The target is a DUF2188 domain-containing protein from Janthinobacterium: MEEVILQIWKTASGQWAGRILRGDVEGGRVAGCTSKDDVEHQALEAGIEFDRIEMLGSMPPVQG

The starting binder is an antibody Fv, numbered sequentially along each chain: VH: QVQLKESGPDLVQPSQTLSLTCTVSGFILTRRNVHWVRQPPGKGLEWVGTLYRDGSTNYNSALKSRLSISRDTSKNQVFLKLSSLETEDTAMYYCTRAVITSTGPSILAYWGQGTSVTVSS VL: DIQMTQTTSSLSASLGDRVTFSCRASQDISKHLNWYQQKPDGTVKLLIFYASSLYSGVPSRFSGSGSGTDYSLTIANLEQEDFATYFCQQAYSNPVTFGSGTKLEIK

Structure prediction before any mutation:
Amino acid sequence: MEEVILQIWKTASGQWAGRILRGDVEGGRVAGCTSKDDVEHQALEAGIEFDRIEMLGSMPPVQG
Amino acid sequence: QVQLKESGPDLVQPSQTLSLTCTVSGFILTRRNVHWVRQPPGKGLEWVGTLYRDGSTNYNSALKSRLSISRDTSKNQVFLKLSSLETEDTAMYYCTRAVITSTGPSILAYWGQGTSVTVSS
Amino acid sequence: DIQMTQTTSSLSASLGDRVTFSCRASQDISKHLNWYQQKPDGTVKLLIFYASSLYSGVPSRFSGSGSGTDYSLTIANLEQEDFATYFCQQAYSNPVTFGSGTKLEIK
């Protein structure tokens, strides 16, 4: 079972965003959040769980 | 899908040791915390203890001297042992799994069905 | 330890009603407050986390509010499956502690 990571970053506009990473494969993104906690809570409200949280310095490249 | 199921004896005698097993599926024990929670008849829920994903434990102070929580990760099992049983240990026993958050509140999203234990002579 | 108080042990209501459950913490818990539903068969499900966040799969007729020491759970438009016991739980500090529950009964 691959590790699931919630990656979180602050956008240039000052909002918060995140994505789910399953191993090396991106599973989707959340944007327009008011805080890093809001990113986490929106994921949980959507039924998306993760094994750990990782803070990024900036938006990661979009896959494909 | 995440599942937890408690098993063990339904009737035990005072002074004996209670041995319960929580069998899990749908997650890896070294990646999540598992809690034991109990509910005496007609009363509220009481936290018994936590097995953290790193293998360390934290116990309810009222039970600590009699309590041991452990796991076998190869069998997907978490164990509860409660020694020197008293009639007040009669309860429904649950194992639960929390979700991960950065702020650390224990959000108990998954519960086993519970197993009823009666401590009586 | 943080004590969680649900002073009402039972409520009676009819299908379609709106009901509110109350929970008080012995100290400020900064919205680290979860709500659970316990069915008569003992099945327990998470409803609300962090005072007001609706857990995935929970119907939108459930809502939570509050801050500091005072928290509420509201069910709008009661349905048959909502007749159960509701309890709160703080996760601000160890040990996590629970309220004694409020049973919702059909009138």

The site is strongly acidic. It spans the target's N-terminus, a helix from Lys36 to Ala46, and a loop carrying Glu49, Phe50 and Asp51 that leads into a strand. All structures and binding effects here are computed, not measured. Each mutant is built on, and compared with, the best design so far: the incumbent.

## Heavy-chain R32G and S102D

Heavy-chain Arg32 forms salt bridges with target Glu49 and Asp51, while Ser102 hydrogen-bonds to target Lys36 and Glu40. What do R32G and S102D do to affinity?

Predicted affinity falls sharply, and no reliable pose emerges. Removing a positive charge and adding a negative one probably both suit this acidic surface poorly.

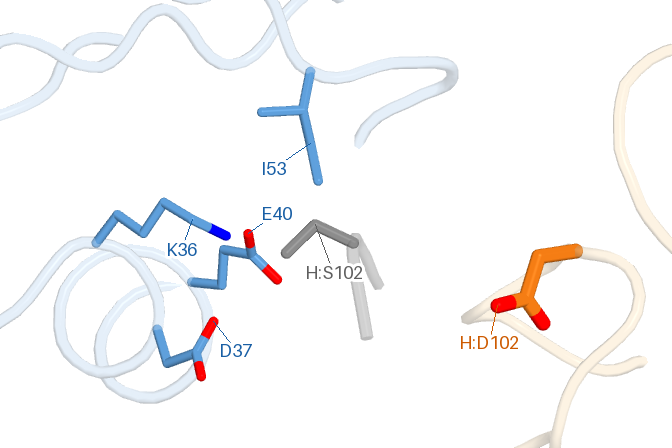
Heavy-chain S102D overlaid on the earlier pose near target Lys36, Asp37, Glu40 and Ile53, with the old side chain gray, the new orange and the target blue. These views use one predicted model apiece and draw its polar contacts as dashes; the description keeps to bonds found in a majority of the models.

## Light-chain Y50N and L54D

Light-chain Tyr50 rests against target His41, and Leu54 grazes target Glu45. Is there any benefit from Y50N with L54D?

None: the pair is a large predicted liability, with no dependable pose. Lost ring packing or charge repulsion could be responsible.

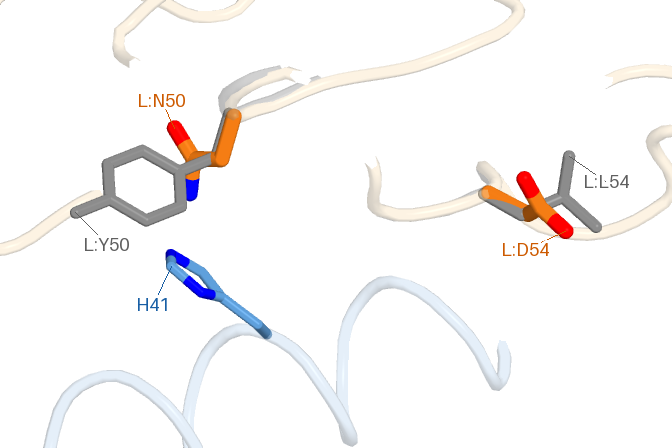
Light-chain Y50N and L54D overlaid on the earlier pose beside target His41.

## Heavy-chain S102H

Does S102H, replacing the serine that bonds to target Lys36 and Glu40, leave binding stronger, weaker or unchanged?

Essentially unchanged, by prediction. Histidine keeps the Glu40 bonds, loses Lys36 and leans on target Glu40 and Ile53, apparently an even trade.

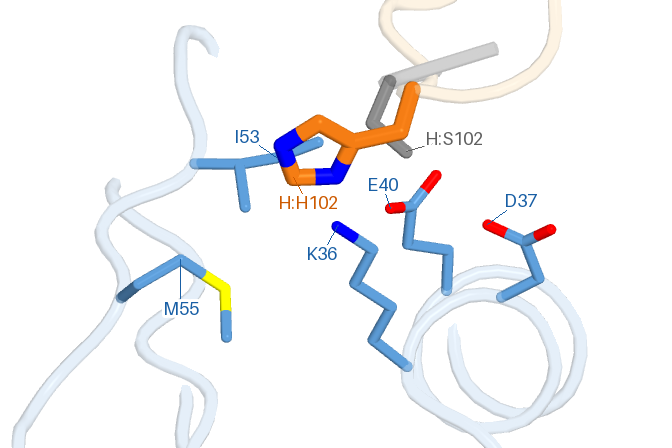
Heavy-chain S102H with target Lys36, Glu40 and Ile53.

## Heavy-chain R32K

Besides pairing with target Glu49 and Asp51, heavy-chain Arg32 hydrogen-bonds to the target's Phe50 backbone. How does R32K affect affinity?

Predicted affinity rises greatly, making this the incumbent. Lysine keeps those bonds but no longer presses against Asp51, and heavy-chain Thr103 now meets target Asp37. These small shifts don't explain so large a gain.

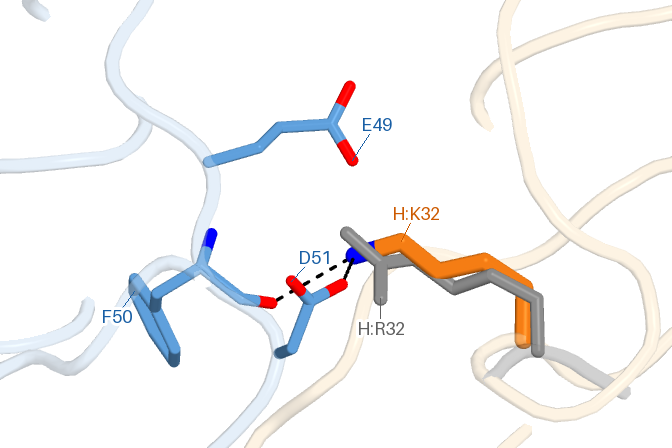
Heavy-chain R32K with target Glu49, Phe50 and Asp51.

## Heavy-chain I100Y, light-chain S53R

Heavy-chain Ile100 touches target Phe50, and light-chain Ser53 hydrogen-bonds to target Glu45. Do I100Y and S53R help?

Yes, there is a predicted benefit, and both carry forward. The tyrosine lies along the target from Phe50 to Ile53, while the arginine forms salt bridges with target Asp38 and Glu45. Heavy-chain Lys32 loses its Glu49 bridge, and Thr103 its packing against Asp37. Broader coverage and charge pairing may both contribute, but neither is tested alone.

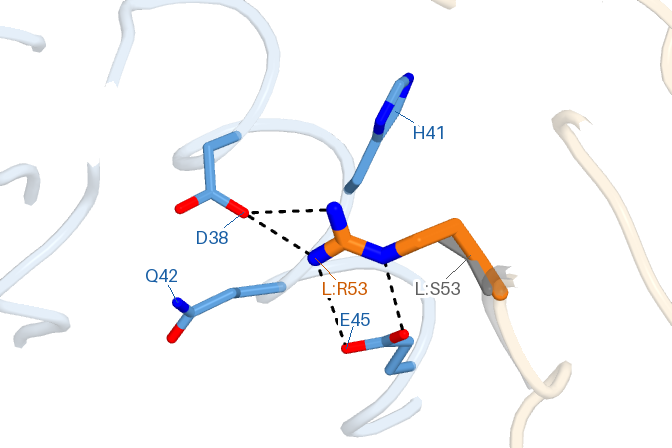
Light-chain S53R with target Asp38, His41, Gln42 and Glu45.

## Heavy-chain V99I

Heavy-chain Val99 sits against target Leu44 and Glu49. Does V99I move binding up, down or neither?

Neither, in the model. Isoleucine keeps Leu44 but loses Glu49, so the extra carbon seems to buy nothing.

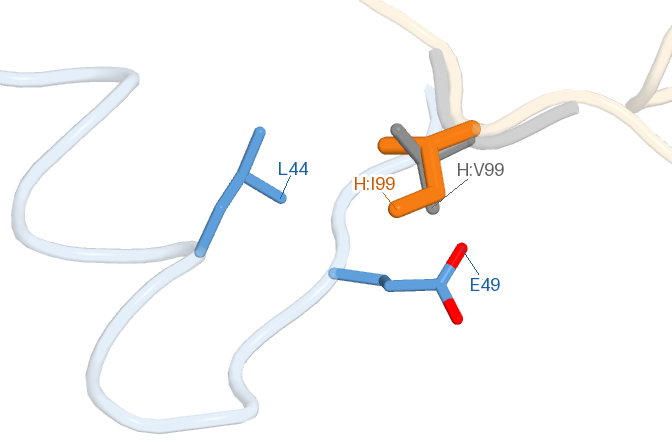
Heavy-chain V99I with target Leu44 and Glu49.

## Heavy-chain V99I and T103S

Heavy-chain Thr103 now only brushes target Asp37. What happens to affinity when T103S accompanies V99I?

No discernible change is predicted. Isoleucine again touches target Leu44, the new serine finds no steady partner, and light-chain Ser56 loses its bond to the target's Gly47 backbone, apparently at little cost.

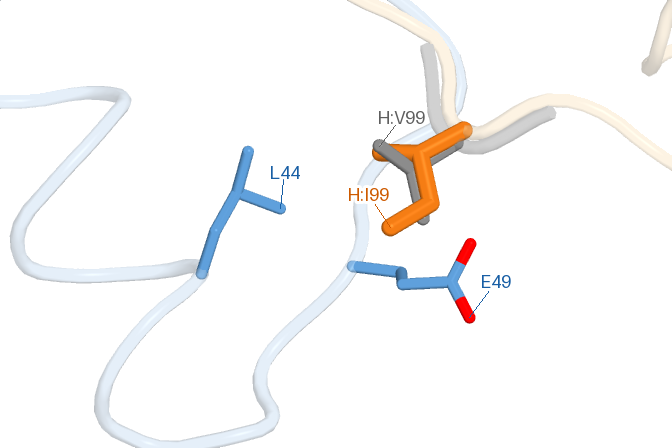
The heavy-chain V99I swap of this pair, beside target Leu44 and Glu49.

## Heavy-chain S102G, light-chain Y55Q

Heavy-chain Ser102 bonds to target Lys36 and Glu40, while light-chain Tyr55 skims target Leu44 and Glu49. Is anything gained from S102G with Y55Q?

No, predicted binding is far worse, and the pose is uncertain. Glycine removes a hydroxyl and may loosen the loop, while the lost tyrosine may have supported its neighbours.

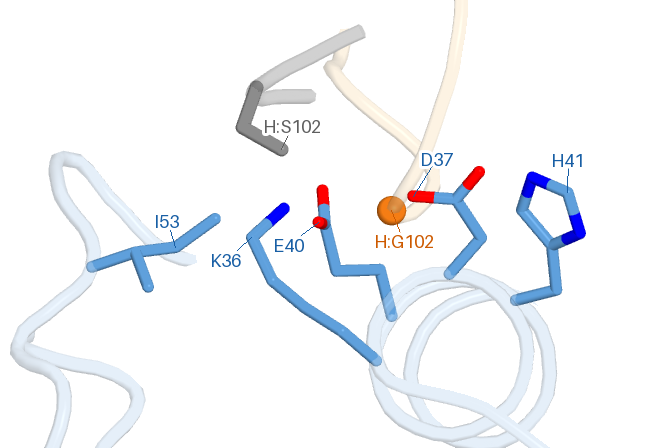
Heavy-chain S102G overlaid on the earlier pose near target Lys36, Asp37 and Glu40.

## Heavy-chain F27L

Heavy-chain Phe27 hardly reaches target Met1. Does F27L strengthen binding, weaken it or leave it alone?

It greatly weakens predicted binding. Leucine makes the same marginal contact, so the interface offers no explanation. Perhaps the ring helps shape CDR-H1.

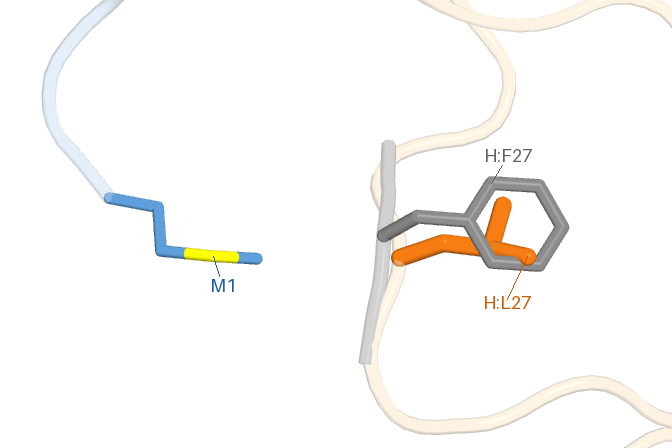
Heavy-chain F27L with target Met1.

## Heavy-chain S102R

How does affinity respond to S102R, which puts a positive charge in place of the serine bonded to target Lys36 and Glu40?

Predicted affinity stays about level. Arginine forms salt bridges with target Asp37 and Glu40, keeps the backbone bond to Glu40 and touches target Ile53. Losing the Lys36 bond and immobilizing a long side chain may offset the gains.

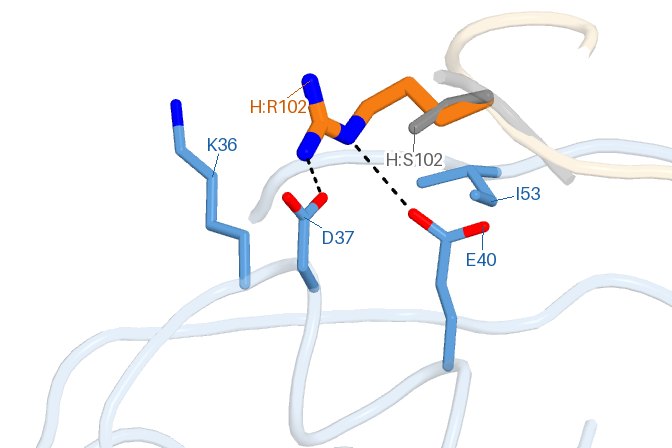
Heavy-chain S102R with target Lys36, Asp37, Glu40 and Ile53.

## Heavy-chain G26Y

Heavy-chain Gly26 makes only glancing contact with target Met1. Does G26Y bring any benefit?

No benefit and no harm are predicted. Tyrosine engages Met1 just as faintly, suggesting its bulk stays outside the interface.

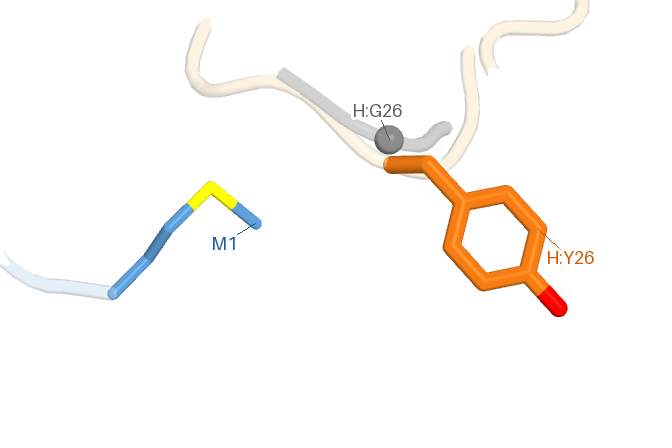
Heavy-chain G26Y with target Met1.

## Heavy-chain F27Y, R97K and Y100Q, light-chain L54V

Heavy-chain Arg97 pairs with target Glu49, and Tyr100 covers target Phe50 through Ile53. Heavy-chain Phe27 and light-chain Leu54 graze target Met1 and Glu45, respectively. Does binding rise, fall or hold with F27Y, R97K, Y100Q and L54V?

It falls steeply in the prediction, leaving no trustworthy pose. Losing the ring at heavy-chain position 100 is one plausible cause, but the swaps cannot be separated.

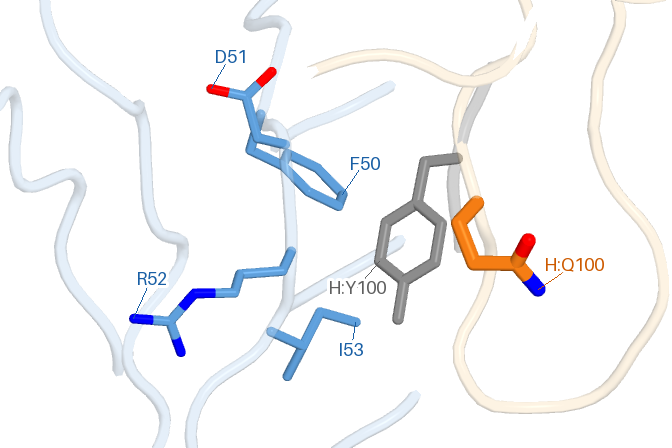
Heavy-chain Y100Q with target Phe50, Asp51, Arg52 and Ile53.

## Heavy-chain K32R, S56D, R97K and G104S

Heavy-chain Lys32 holds target Asp51 and the Phe50 backbone, and Arg97 pairs with target Glu49. Heavy-chain Ser56 and Gly104 have no steady partners. What do K32R, S56D, R97K and G104S do to affinity?

Predicted affinity increases, and all four enter the incumbent. The restored Arg32 bridges both Glu49 and Asp51, Lys97 keeps the Glu49 pairing, and heavy-chain Tyr110 lets go of Glu49. The new aspartate and serine make no lasting target contact. Since lysine was earlier much preferred at position 32, the regained bridge is not a sufficient explanation, and context probably matters.

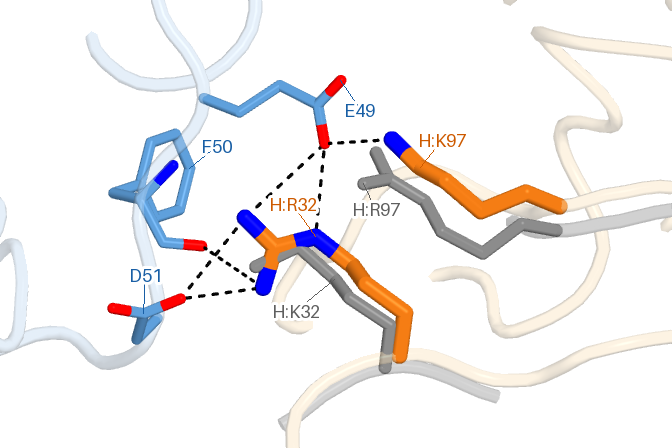
Heavy-chain K32R and R97K with target Glu49, Phe50 and Asp51.

## Heavy-chain K97R, light-chain L54R

Heavy-chain Lys97 pairs with target Glu49, and light-chain Leu54 skims target Glu45. Is there an advantage in K97R with L54R?

Neither advantage nor penalty is predicted. Arg97 keeps the salt bridge, heavy-chain Tyr110 regains its Glu49 hydrogen bond, and light-chain Arg54 scarcely reaches Glu45. Either positive residue seems workable at position 97.

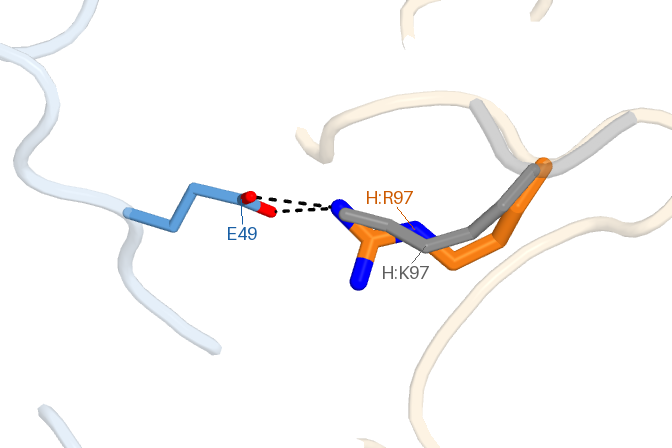
Heavy-chain K97R with target Glu49.

## Heavy-chain R32I

Heavy-chain Arg32 engages target Glu49, Phe50 and Asp51. Is binding increased, decreased or unchanged by R32I?

Decreased, by prediction. Isoleucine makes no stable target contact, and although heavy-chain Tyr110 returns to Glu49, that probably cannot replace the lost charge pairing.

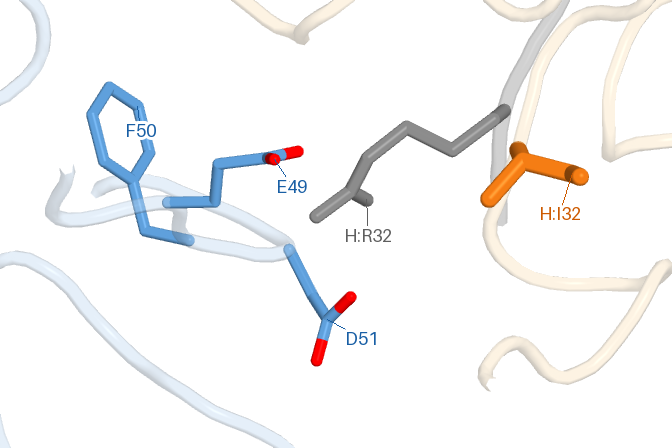
Heavy-chain R32I with target Glu49, Phe50 and Asp51.

## Heavy-chain V99H

Heavy-chain Val99 nestles against target Leu44 and Glu49. How does V99H change affinity?

Predicted affinity drops sharply, even though histidine keeps both contacts and adds a hydrogen bond to Glu49. With isoleucine tolerated, the likely problem is burying a larger, polar ring where an aliphatic group fits.

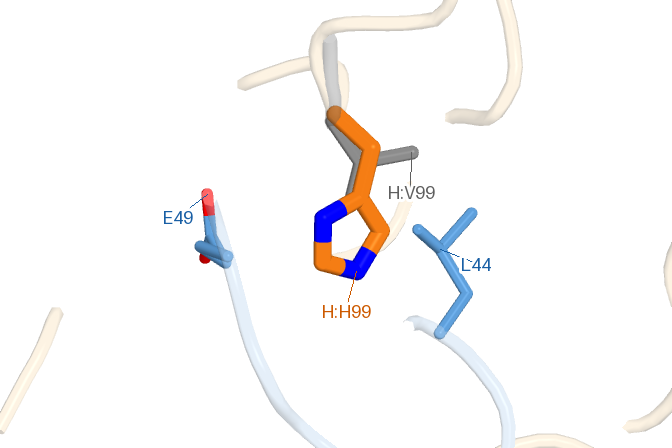
Heavy-chain V99H with target Leu44 and Glu49.

## Heavy-chain S106H

Heavy-chain Ser106 has no regular contact with the target. Does S106H offer anything?

No gain or loss is predicted. Histidine finds no partner either, probably because the position is too distant.

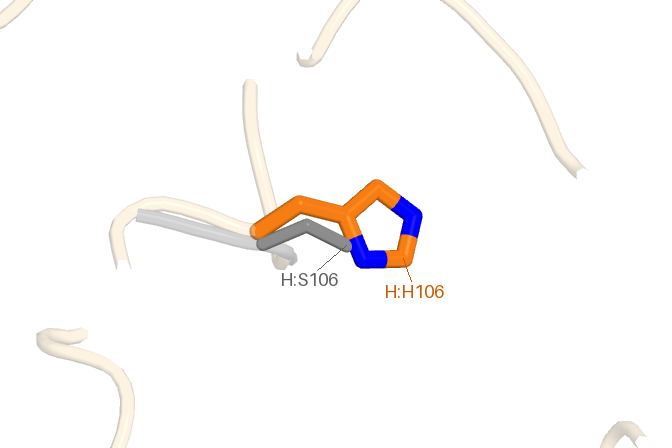
Heavy-chain S106H, with no target residue near enough to draw.

## What the predictions favor

The best design carries heavy-chain S56D, R97K, I100Y and G104S plus light-chain S53R. Its interface is confidently modelled, and its predicted binding is far better than at the start.

Its sequence is: VH: QVQLKESGPDLVQPSQTLSLTCTVSGFILTRRNVHWVRQPPGKGLEWVGTLYRDGDTNYNSALKSRLSISRDTSKNQVFLKLSSLETEDTAMYYCTKAVYTSTSPSILAYWGQGTSVTVSS VL: DIQMTQTTSSLSASLGDRVTFSCRASQDISKHLNWYQQKPDGTVKLLIFYASRLYSGVPSRFSGSGSGTDYSLTIANLEQEDFATYFCQQAYSNPVTFGSGTKLEIK

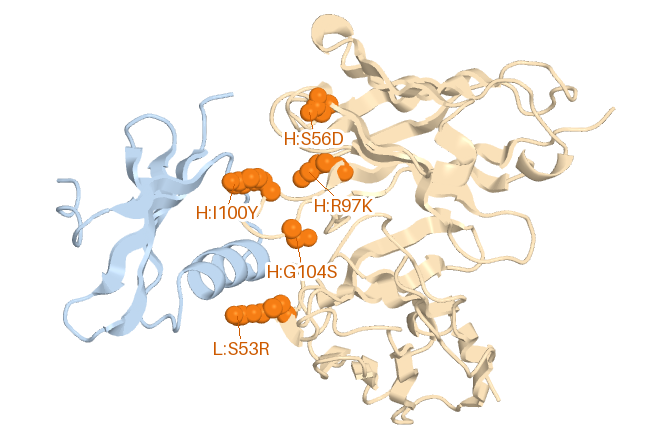
The final complex, with the target pale blue, the binder pale orange and side chains that differ from the start as orange spheres.

The predictions favor positive charges that reach the target's acids: lysine or arginine at heavy-chain 32 and 97 for target Glu49 and Asp51, with the better choice depending on context. They also favor light-chain Arg53 against target Asp38 and Glu45, tested together with a broad tyrosine at heavy-chain 100 along target Phe50 to Ile53.

Heavy-chain 99 suits valine or isoleucine against target Leu44. Heavy-chain 102 accepts serine, histidine or arginine, all able to bond to target Glu40. Heavy-chain Arg31 and light-chain Phe49 also carry contacts, though neither is varied.

Avoid isoleucine at heavy-chain 32, histidine at 99 and leucine at 27. Combined swaps also argue, less directly, against glycine at heavy-chain 32 or 102, new acids facing the target's helix, and removing light-chain Tyr50, light-chain Tyr55 or heavy-chain Tyr100. Extra bulk at the fringe brings no predicted gain.